Side-chain substitutions in a minibinder directed at the Avd protein

The target is the diversity-generating retroelement protein Avd from Betaproteobacteria, with the sequence: MNRPQGRGATALEKHYAFLLWLLPTLEQFPRGQKFLLGDRMQTAALLTMEALVEATYSRRPDAILNRANLDLEKLRVLCRLAHDLRHLDHRRYEFAARALDETGRLVGGWRKALQARTGDADGPE

The starting binder has 80 residues and the sequence: MKGFFEVMMKVFDYLAKNGDEETKKKIEEFMKEKKKKYDEIMKKNEENGGPDPEEEKDFMLELVSGAKAYNKEVRDKALQ

Backbone model:
Amino acid sequence: MNRPQGRGATALEKHYAFLLWLLPTLEQFPRGQKFLLGDRMQTAALLTMEALVEATYSRRPDAILNRANLDLEKLRVLCRLAHDLRHLDHRRYEFAARALDETGRLVGGWRKALQARTGDADGPE
Amino acid sequence: MKGFFEVMMKVFDYLAKNGDEETKKKIEEFMKEKKKKYDEIMKKNEENGGPDPEEEKDFMLELVSGAKAYNKEVRDKALQ
């Protein structure tokens, strides 16, 4: 259930649930891969979380949300690579892809709302 | 913030588990320090009738910054 007003809070909460899923999932990677591919996945997830926190409290979050989008895309690519290398089974990969897509849609909706309605735009376009 | 703090503590537990002894000790000291600060902030919030948004933001970012730094340290040492 989304909060009545906060797309940012919803995006952050979604990503947070993803991170809780990610930690035990990475424990199942082969030990060497935990510190290579797994670490890169966790790093991208933390960078995404950082951007979402910053954007939640910013008066001008659009550039920060663009950063979040880039970090989400990195994370999608890393999850795909983990699947291609057989460190994520199909079920886990589909869960990750769906969760990241949902977060991406929330970020996209947030950016769209900020970029203003036609005729109500606040800044130069 | 309570849920965010709990998630971050699980992140730090994961990082400590996967770090060498030196890094594990650093993370555990960081966690103790941040637990203490968390408790202070939550008490202040109760007394003031709600959170200070700037203080809340700064604390959340402090935790994420620490997690990023320790994640890098754990990775870098493991690859040596």

The site is a helical surface of Avd that combines nonpolar side chains, such as L19, L23, F35, L46, M49 and V53, with polar and charged ones, such as E27, K34, D39, Q42 and E50. The binder meets it with its first and third helices. All structures and binding effects described here are computed, and none has been tested experimentally. Each round alters the parent sequence, meaning the best design up to that point, and is compared with it.

1. The P53V, N71A variant is predicted to engage the target more strongly than the parent sequence does. Both substitutions lie in helix 3. Binder V53 rests against target Y57, as the proline did. Binder N71 formed hydrogen bonds with target D39 and T43, whereas A71 only grazes D39 and Q42. The contacts do not explain the gain, although valine and alanine may suit a helix better than the residues they replace. Neither substitution can be credited separately, and both are carried forward.

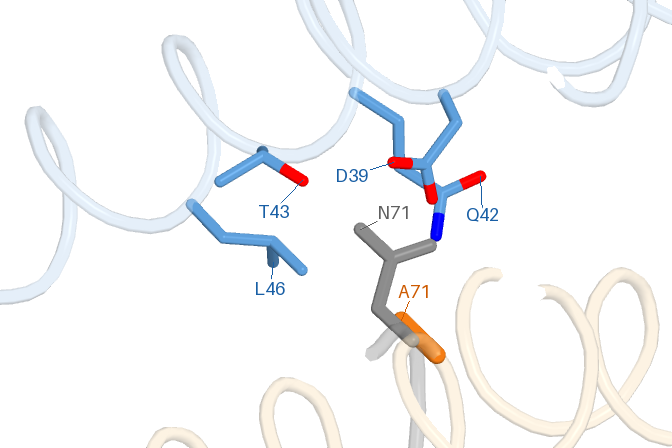
Binder substitution N71A beside target D39, Q42, T43 and L46, with the old side chain gray, the new one orange and target residues blue. Only one of the repeated predictions is pictured each time, with dashes for its possible hydrogen bonds; the discussion ignores those that don't recur across predictions.

2. With V64I, the modelled hold of the binder on the target tightens. In helix 3, valine lay against target E50, and isoleucine extends that contact to M49 and V53. The added carbon probably fills space beside these nonpolar side chains and shields them from water. I64 joins the parent sequence.

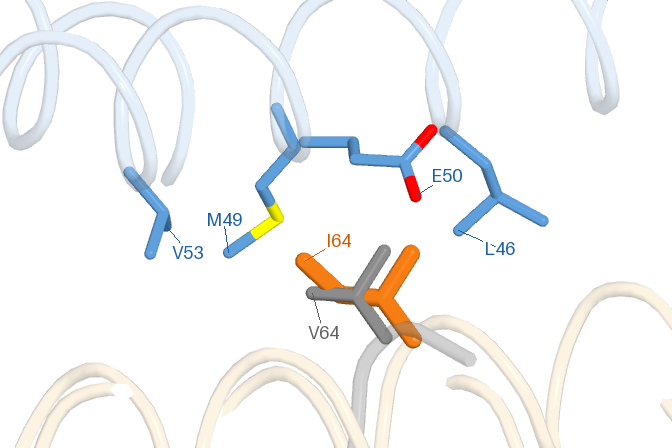
Binder substitution V64I with target L46, M49, E50 and V53.

3. As a variant of the parent sequence, K17R with K68R is predicted to be about equally effective. In helix 1, R17 forms a salt bridge with target E27, which K17 hardly reaches in the parent model. In helix 3, R68 reproduces the lysine's contacts with target L46 and L47 and its salt bridge to E50. The added ion pair brings no evident benefit, perhaps because water competes for both charges. Neither substitution is kept.

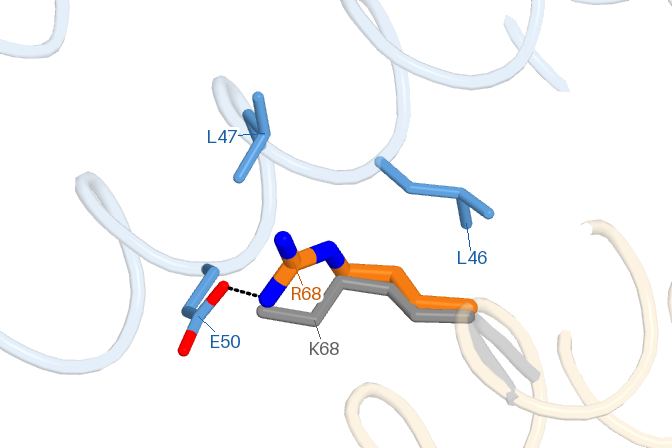
Binder substitution K68R with target L46, L47 and E50.

4. For L15N with K68L, the predicted binding outlook is positive. In helix 1, L15 scarcely met target Q42, whereas N15 forms a hydrogen bond with it. Binder L68 gives up the salt bridge to target E50 but lies against T43 as well as L46 and L47, and binder V11 gains contact with L46. An amide partner for glutamine and a nonpolar partner for the leucines are both plausible sources of the gain, but this round cannot separate them. Both are carried forward.

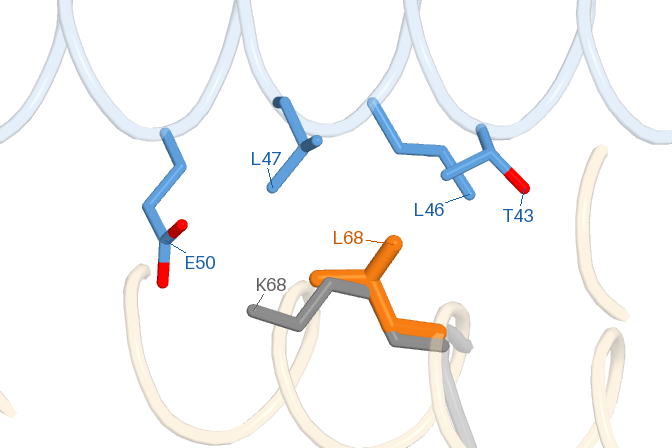
Binder substitution K68L with target T43, L46, L47 and E50.

5. As far as binding the target goes, K57R is predicted to be neutral. Either side chain in helix 3 lies against target Y57, and binder V53 picks up a contact with target M1. Lysine and arginine apparently offer the aromatic ring a similar long, positively charged partner. The parent sequence is unchanged.

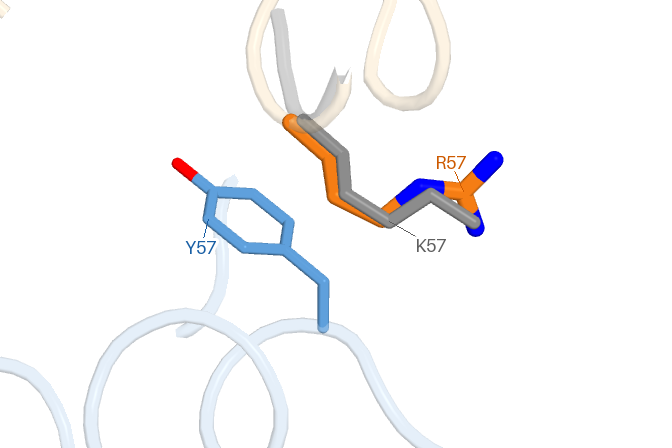
Binder substitution K57R with target Y57.

6. The K10E variant is expected to engage the target about as strongly as the parent sequence does. This helix 1 position touches target L20 before and after the charge reversal, which suggests that the contact depends on the hydrocarbon stem of the side chain. K10 stays.

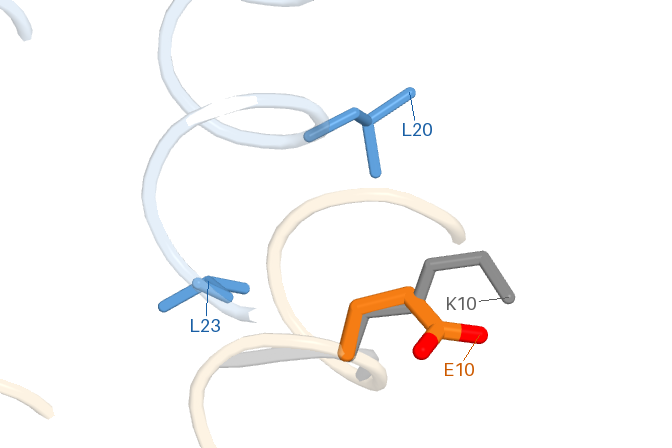
Binder substitution K10E with target L20 and L23.

7. With M8L, the computed hold on the target is essentially unchanged. In helix 1, methionine only brushed target L46 and M49, while leucine settles against M49. The closer contact seems too small a change to matter, and it is not adopted.

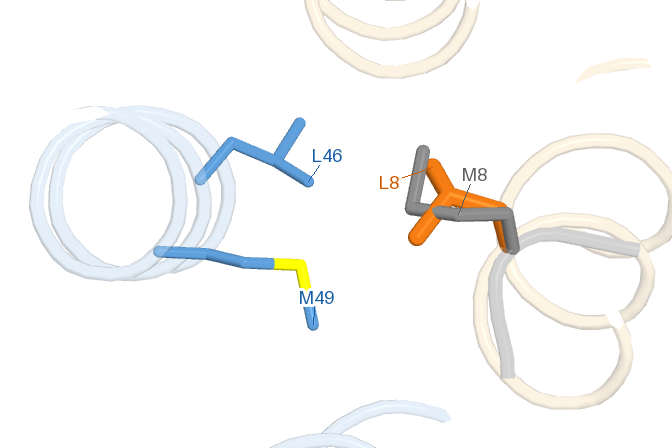
Binder substitution M8L with target L46 and M49.

8. Y14F is predicted to be about as effective a binder as the parent sequence. Phenylalanine in helix 1 preserves the tyrosine's contacts with target L23, L26, E27 and Q42. The ring therefore appears to do the work, with little contribution from the hydroxyl group. Y14 is retained.

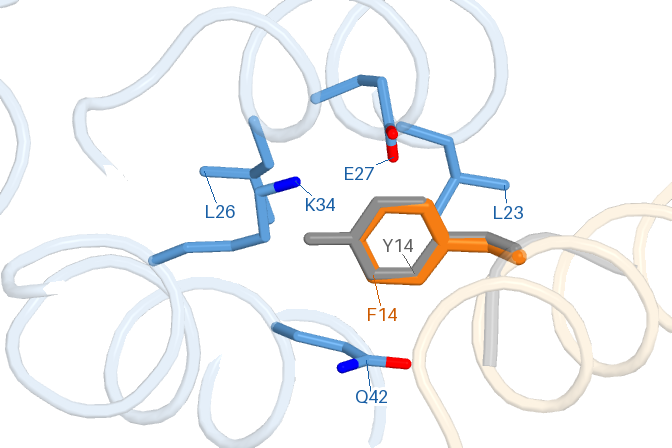
Binder substitution Y14F with target L23, L26, E27, K34 and Q42.

9. For V11L with R75M, the predicted binding outlook is negative. In helix 1, L11 touches target L23 and L46 as valine did. In helix 3, M75 remains against target D39 but cannot form the arginine's salt bridge, and binder I64 loses contact with target V53. Removing the charge beside an aspartate may be costly, or the larger leucine may crowd the interface. The cause is unresolved, and both substitutions are discarded.

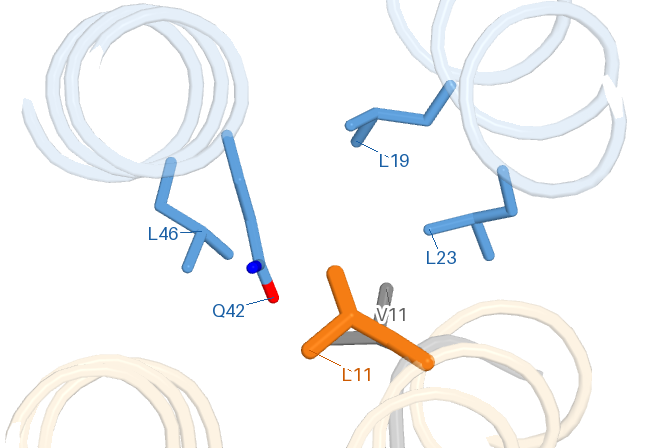
Binder substitution V11L with target L19, L23, Q42 and L46.

10. In terms of predicted binding, L68I is neutral. Isoleucine in helix 3 keeps the contacts with target L46 and L47 but loses that with T43. Covering the two leucines seems to matter more than the exact branching of the side chain. L68 stays.

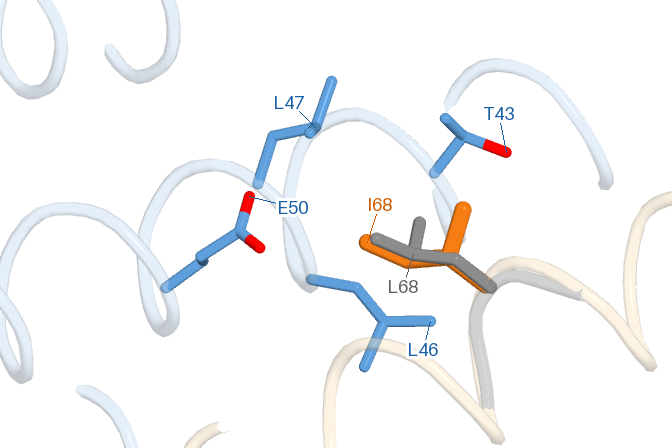
Binder substitution L68I with target T43, L46, L47 and E50.

11. The A67E, L68A variant is predicted to engage the target far less strongly than the parent sequence does. No reliable model of the complex emerges, so only the former contacts can be interpreted. These neighbors in helix 3 both lay against target L46, with L68 also covering T43 and L47. Glutamate would bring a charge onto this largely nonpolar patch, and alanine would leave part of it bare. Either could be responsible, and neither is kept.

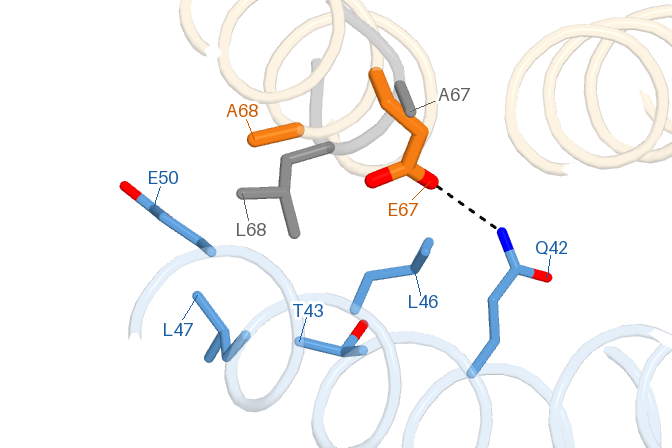
Binder substitutions A67E and L68A with target Q42, T43, L46, L47 and E50.

12. With V74I, the modelled hold on the target remains about the same. Both residues, near the end of helix 3, rest on target F35, while binder I64 loses its contact with target V53. Unlike the same exchange in round 2, the extra carbon finds no new partner, which may explain the lack of gain. V74 stays.

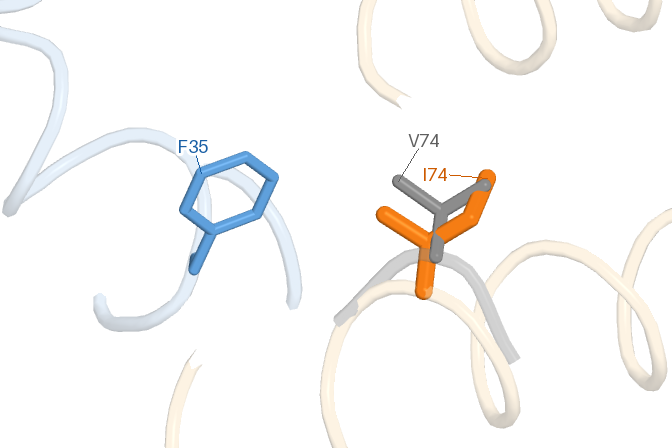
Binder substitution V74I with target F35.

13. Relative to the parent sequence, V7F with I64H is predicted to be a much weaker binder. The variant cannot be placed on the target with confidence. In the parent, V7 of helix 1 sits among target Y16, L19 and L20, and I64 of helix 3 meets M49, E50 and V53. Phenylalanine may be too bulky for the first site, and histidine too polar or poorly shaped for the second. Their effects cannot be separated, and both are dropped.

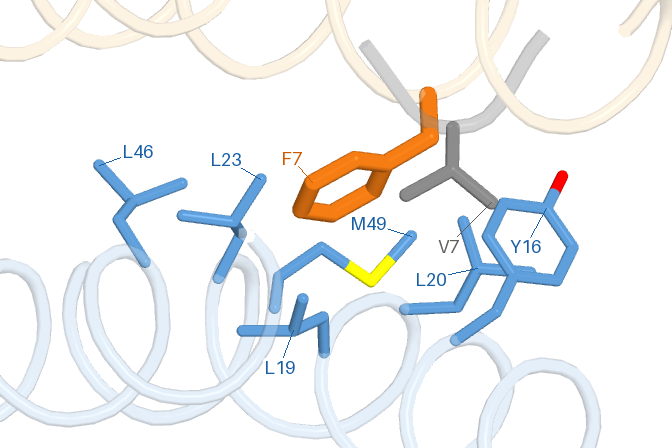
Binder substitution V7F with target Y16, L19, L20, L23, L46 and M49.

14. For F4L with V74K, the predicted binding outlook is neutral. In helix 1, L4 keeps the contacts with target Y16 and M49. In helix 3, K74 still lies against target F35, presumably through its hydrocarbon stem. Binder M8 gains target L46, and binder N18 loses F35. Both substituted positions appear tolerant, although offsetting effects cannot be excluded. The parent sequence stands.

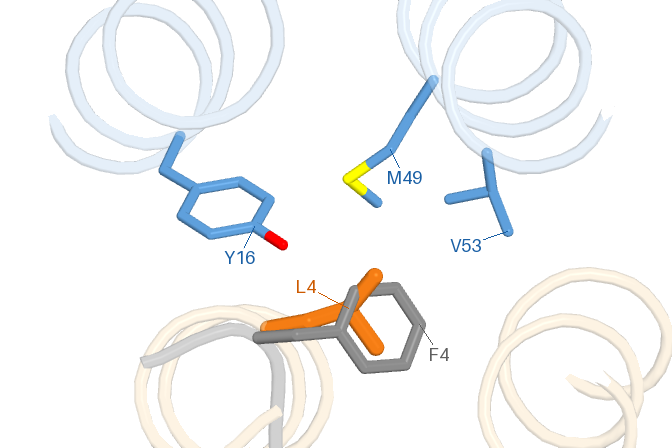
Binder substitution F4L with target Y16, M49 and V53.

15. As far as binding goes, L61V with R75A is predicted to be highly detrimental. In helix 3, L61 lay against target V53 and E54, and R75 formed a salt bridge with D39. Neither replacement maintains a consistent contact with the target, and binder Y14 loses target L26. Shortening side chains at two distant points on the helix may leave it poorly anchored, but the share of each is unknown. Neither is carried forward.

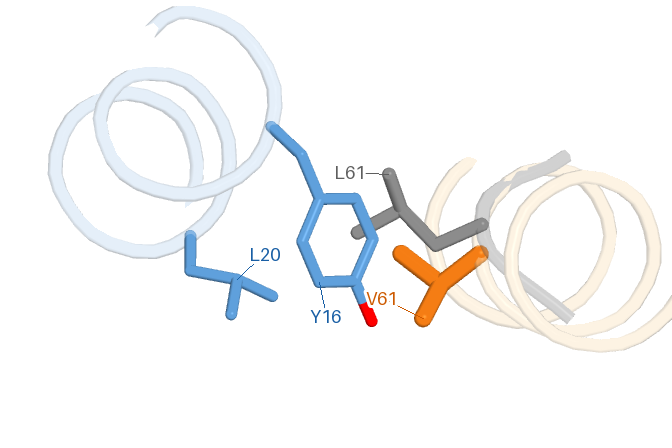
Binder substitution L61V, with the old binder laid onto the new pose and target Y16 and L20 drawn.

16. The G3W, R75K variant is expected to engage the target about as strongly as the parent sequence does. At the start of helix 1, glycine hardly met target Y16, whereas tryptophan lies against E13 and Y16. Binder K75 touches target F35 and D39 without the arginine's salt bridge. That bridge is thus dispensable in this variant, perhaps because lysine keeps a positive charge nearby or because tryptophan compensates. The parent sequence is retained.

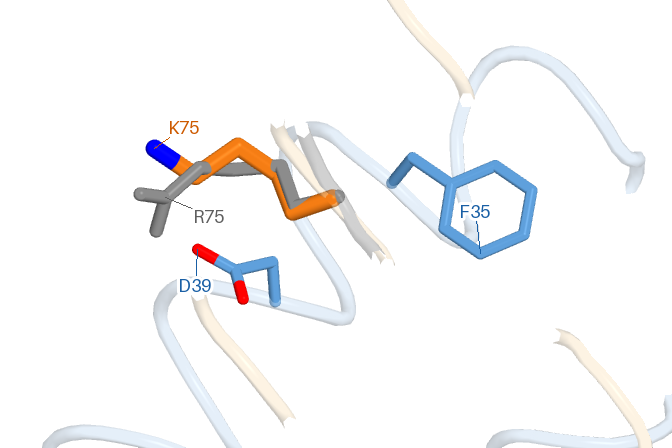
Binder substitution R75K with target F35 and D39.

17. With Y14L and K57R, the predicted hold on the target loosens. Binder L14 keeps target L23 and E27 but no longer reaches L26 or Q42, and binder V11 loses L46. Binder R57 lies against target Y57 as before. Because K57R alone is neutral in round 5, Y14L is the likely cause. Together with round 8, this suggests that position 14 needs the breadth of an aromatic ring. Both substitutions are discarded.

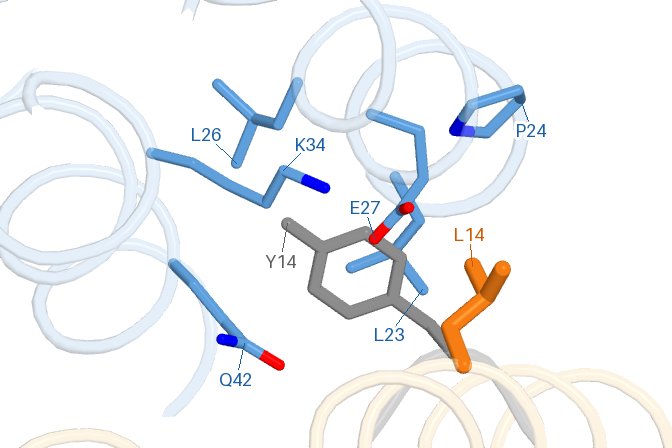
Binder substitution Y14L with target L23, P24, L26, E27, K34 and Q42.

18. As a variant of the parent sequence, F4W with N18S is predicted to be about equally effective. In helix 1, W4 keeps target Y16 but loses M49. Binder S18 retains the hydrogen bond to target K34 and the contact with F35, but not the hydrogen bond to E27. Binder Y14 gains target K34, while binder E56 and M60 lose their packing against target Y57, and binder I64 loses target V53. The contacts do not explain why these losses cost so little. Neither substitution is adopted.

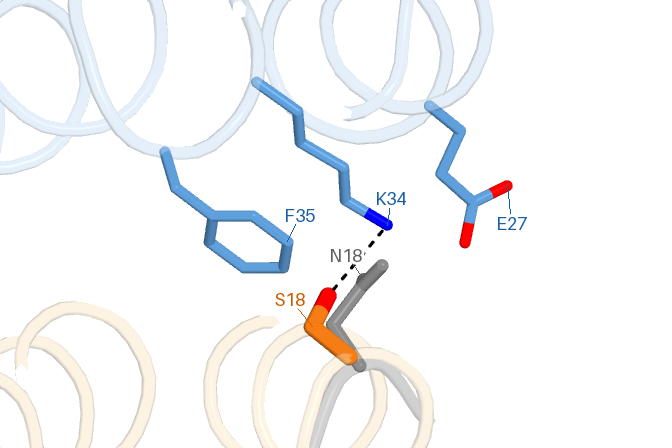
Binder substitution N18S with target E27, K34 and F35.

The best design overall is the one from round 4, which carries L15N, P53V, V64I, K68L and N71A. It is predicted to bind far better than the starting design, and its interface is modelled with confidence. Its sequence is: MKGFFEVMMKVFDYNAKNGDEETKKKIEEFMKEKKKKYDEIMKKNEENGGPDVEEEKDFMLELISGALAYAKEVRDKALQ

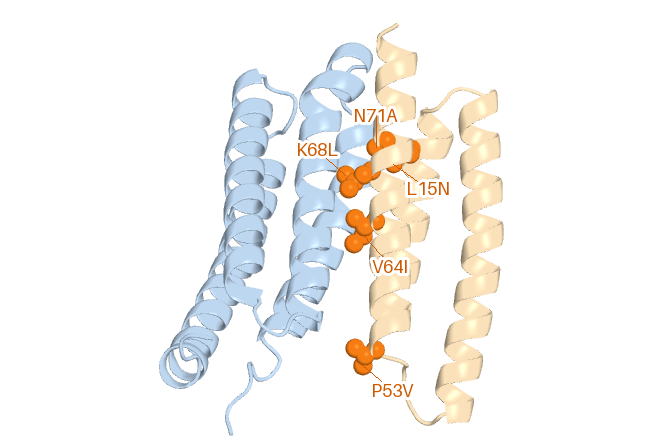
The whole final complex, with the target pale blue, the binder pale orange and the side chains that differ from the start as orange spheres.

The predictions favor a binder that covers the nonpolar surface of Avd with closely fitting side chains. On helix 3, the clearest preference is for isoleucine over valine at position 64, against target M49 and V53. Leucine or isoleucine at 68 suits target L46 and L47, with alanine at 67 and leucine at 61 best left in place. On helix 1, the models favor an aromatic ring at 14, over target L23 and L26, and support keeping valines at 7 and 11. Among polar contacts, the favored design pairs N15 with target Q42 and has a long, positive side chain at 75 beside target D39, though neither is tested alone.

Binder positions 4, 8, 10, 17, 18, 57 and 74 appear to tolerate the alternatives tried, and an added contact does not by itself improve predicted binding. The predictions argue against replacing the ring at 14 with leucine. With less certainty, because these changes come in pairs, they also argue against more bulk at 7 or 11, a charge at 67, histidine at 64, shorter side chains at 61 or 68, and loss of the positive charge at 75.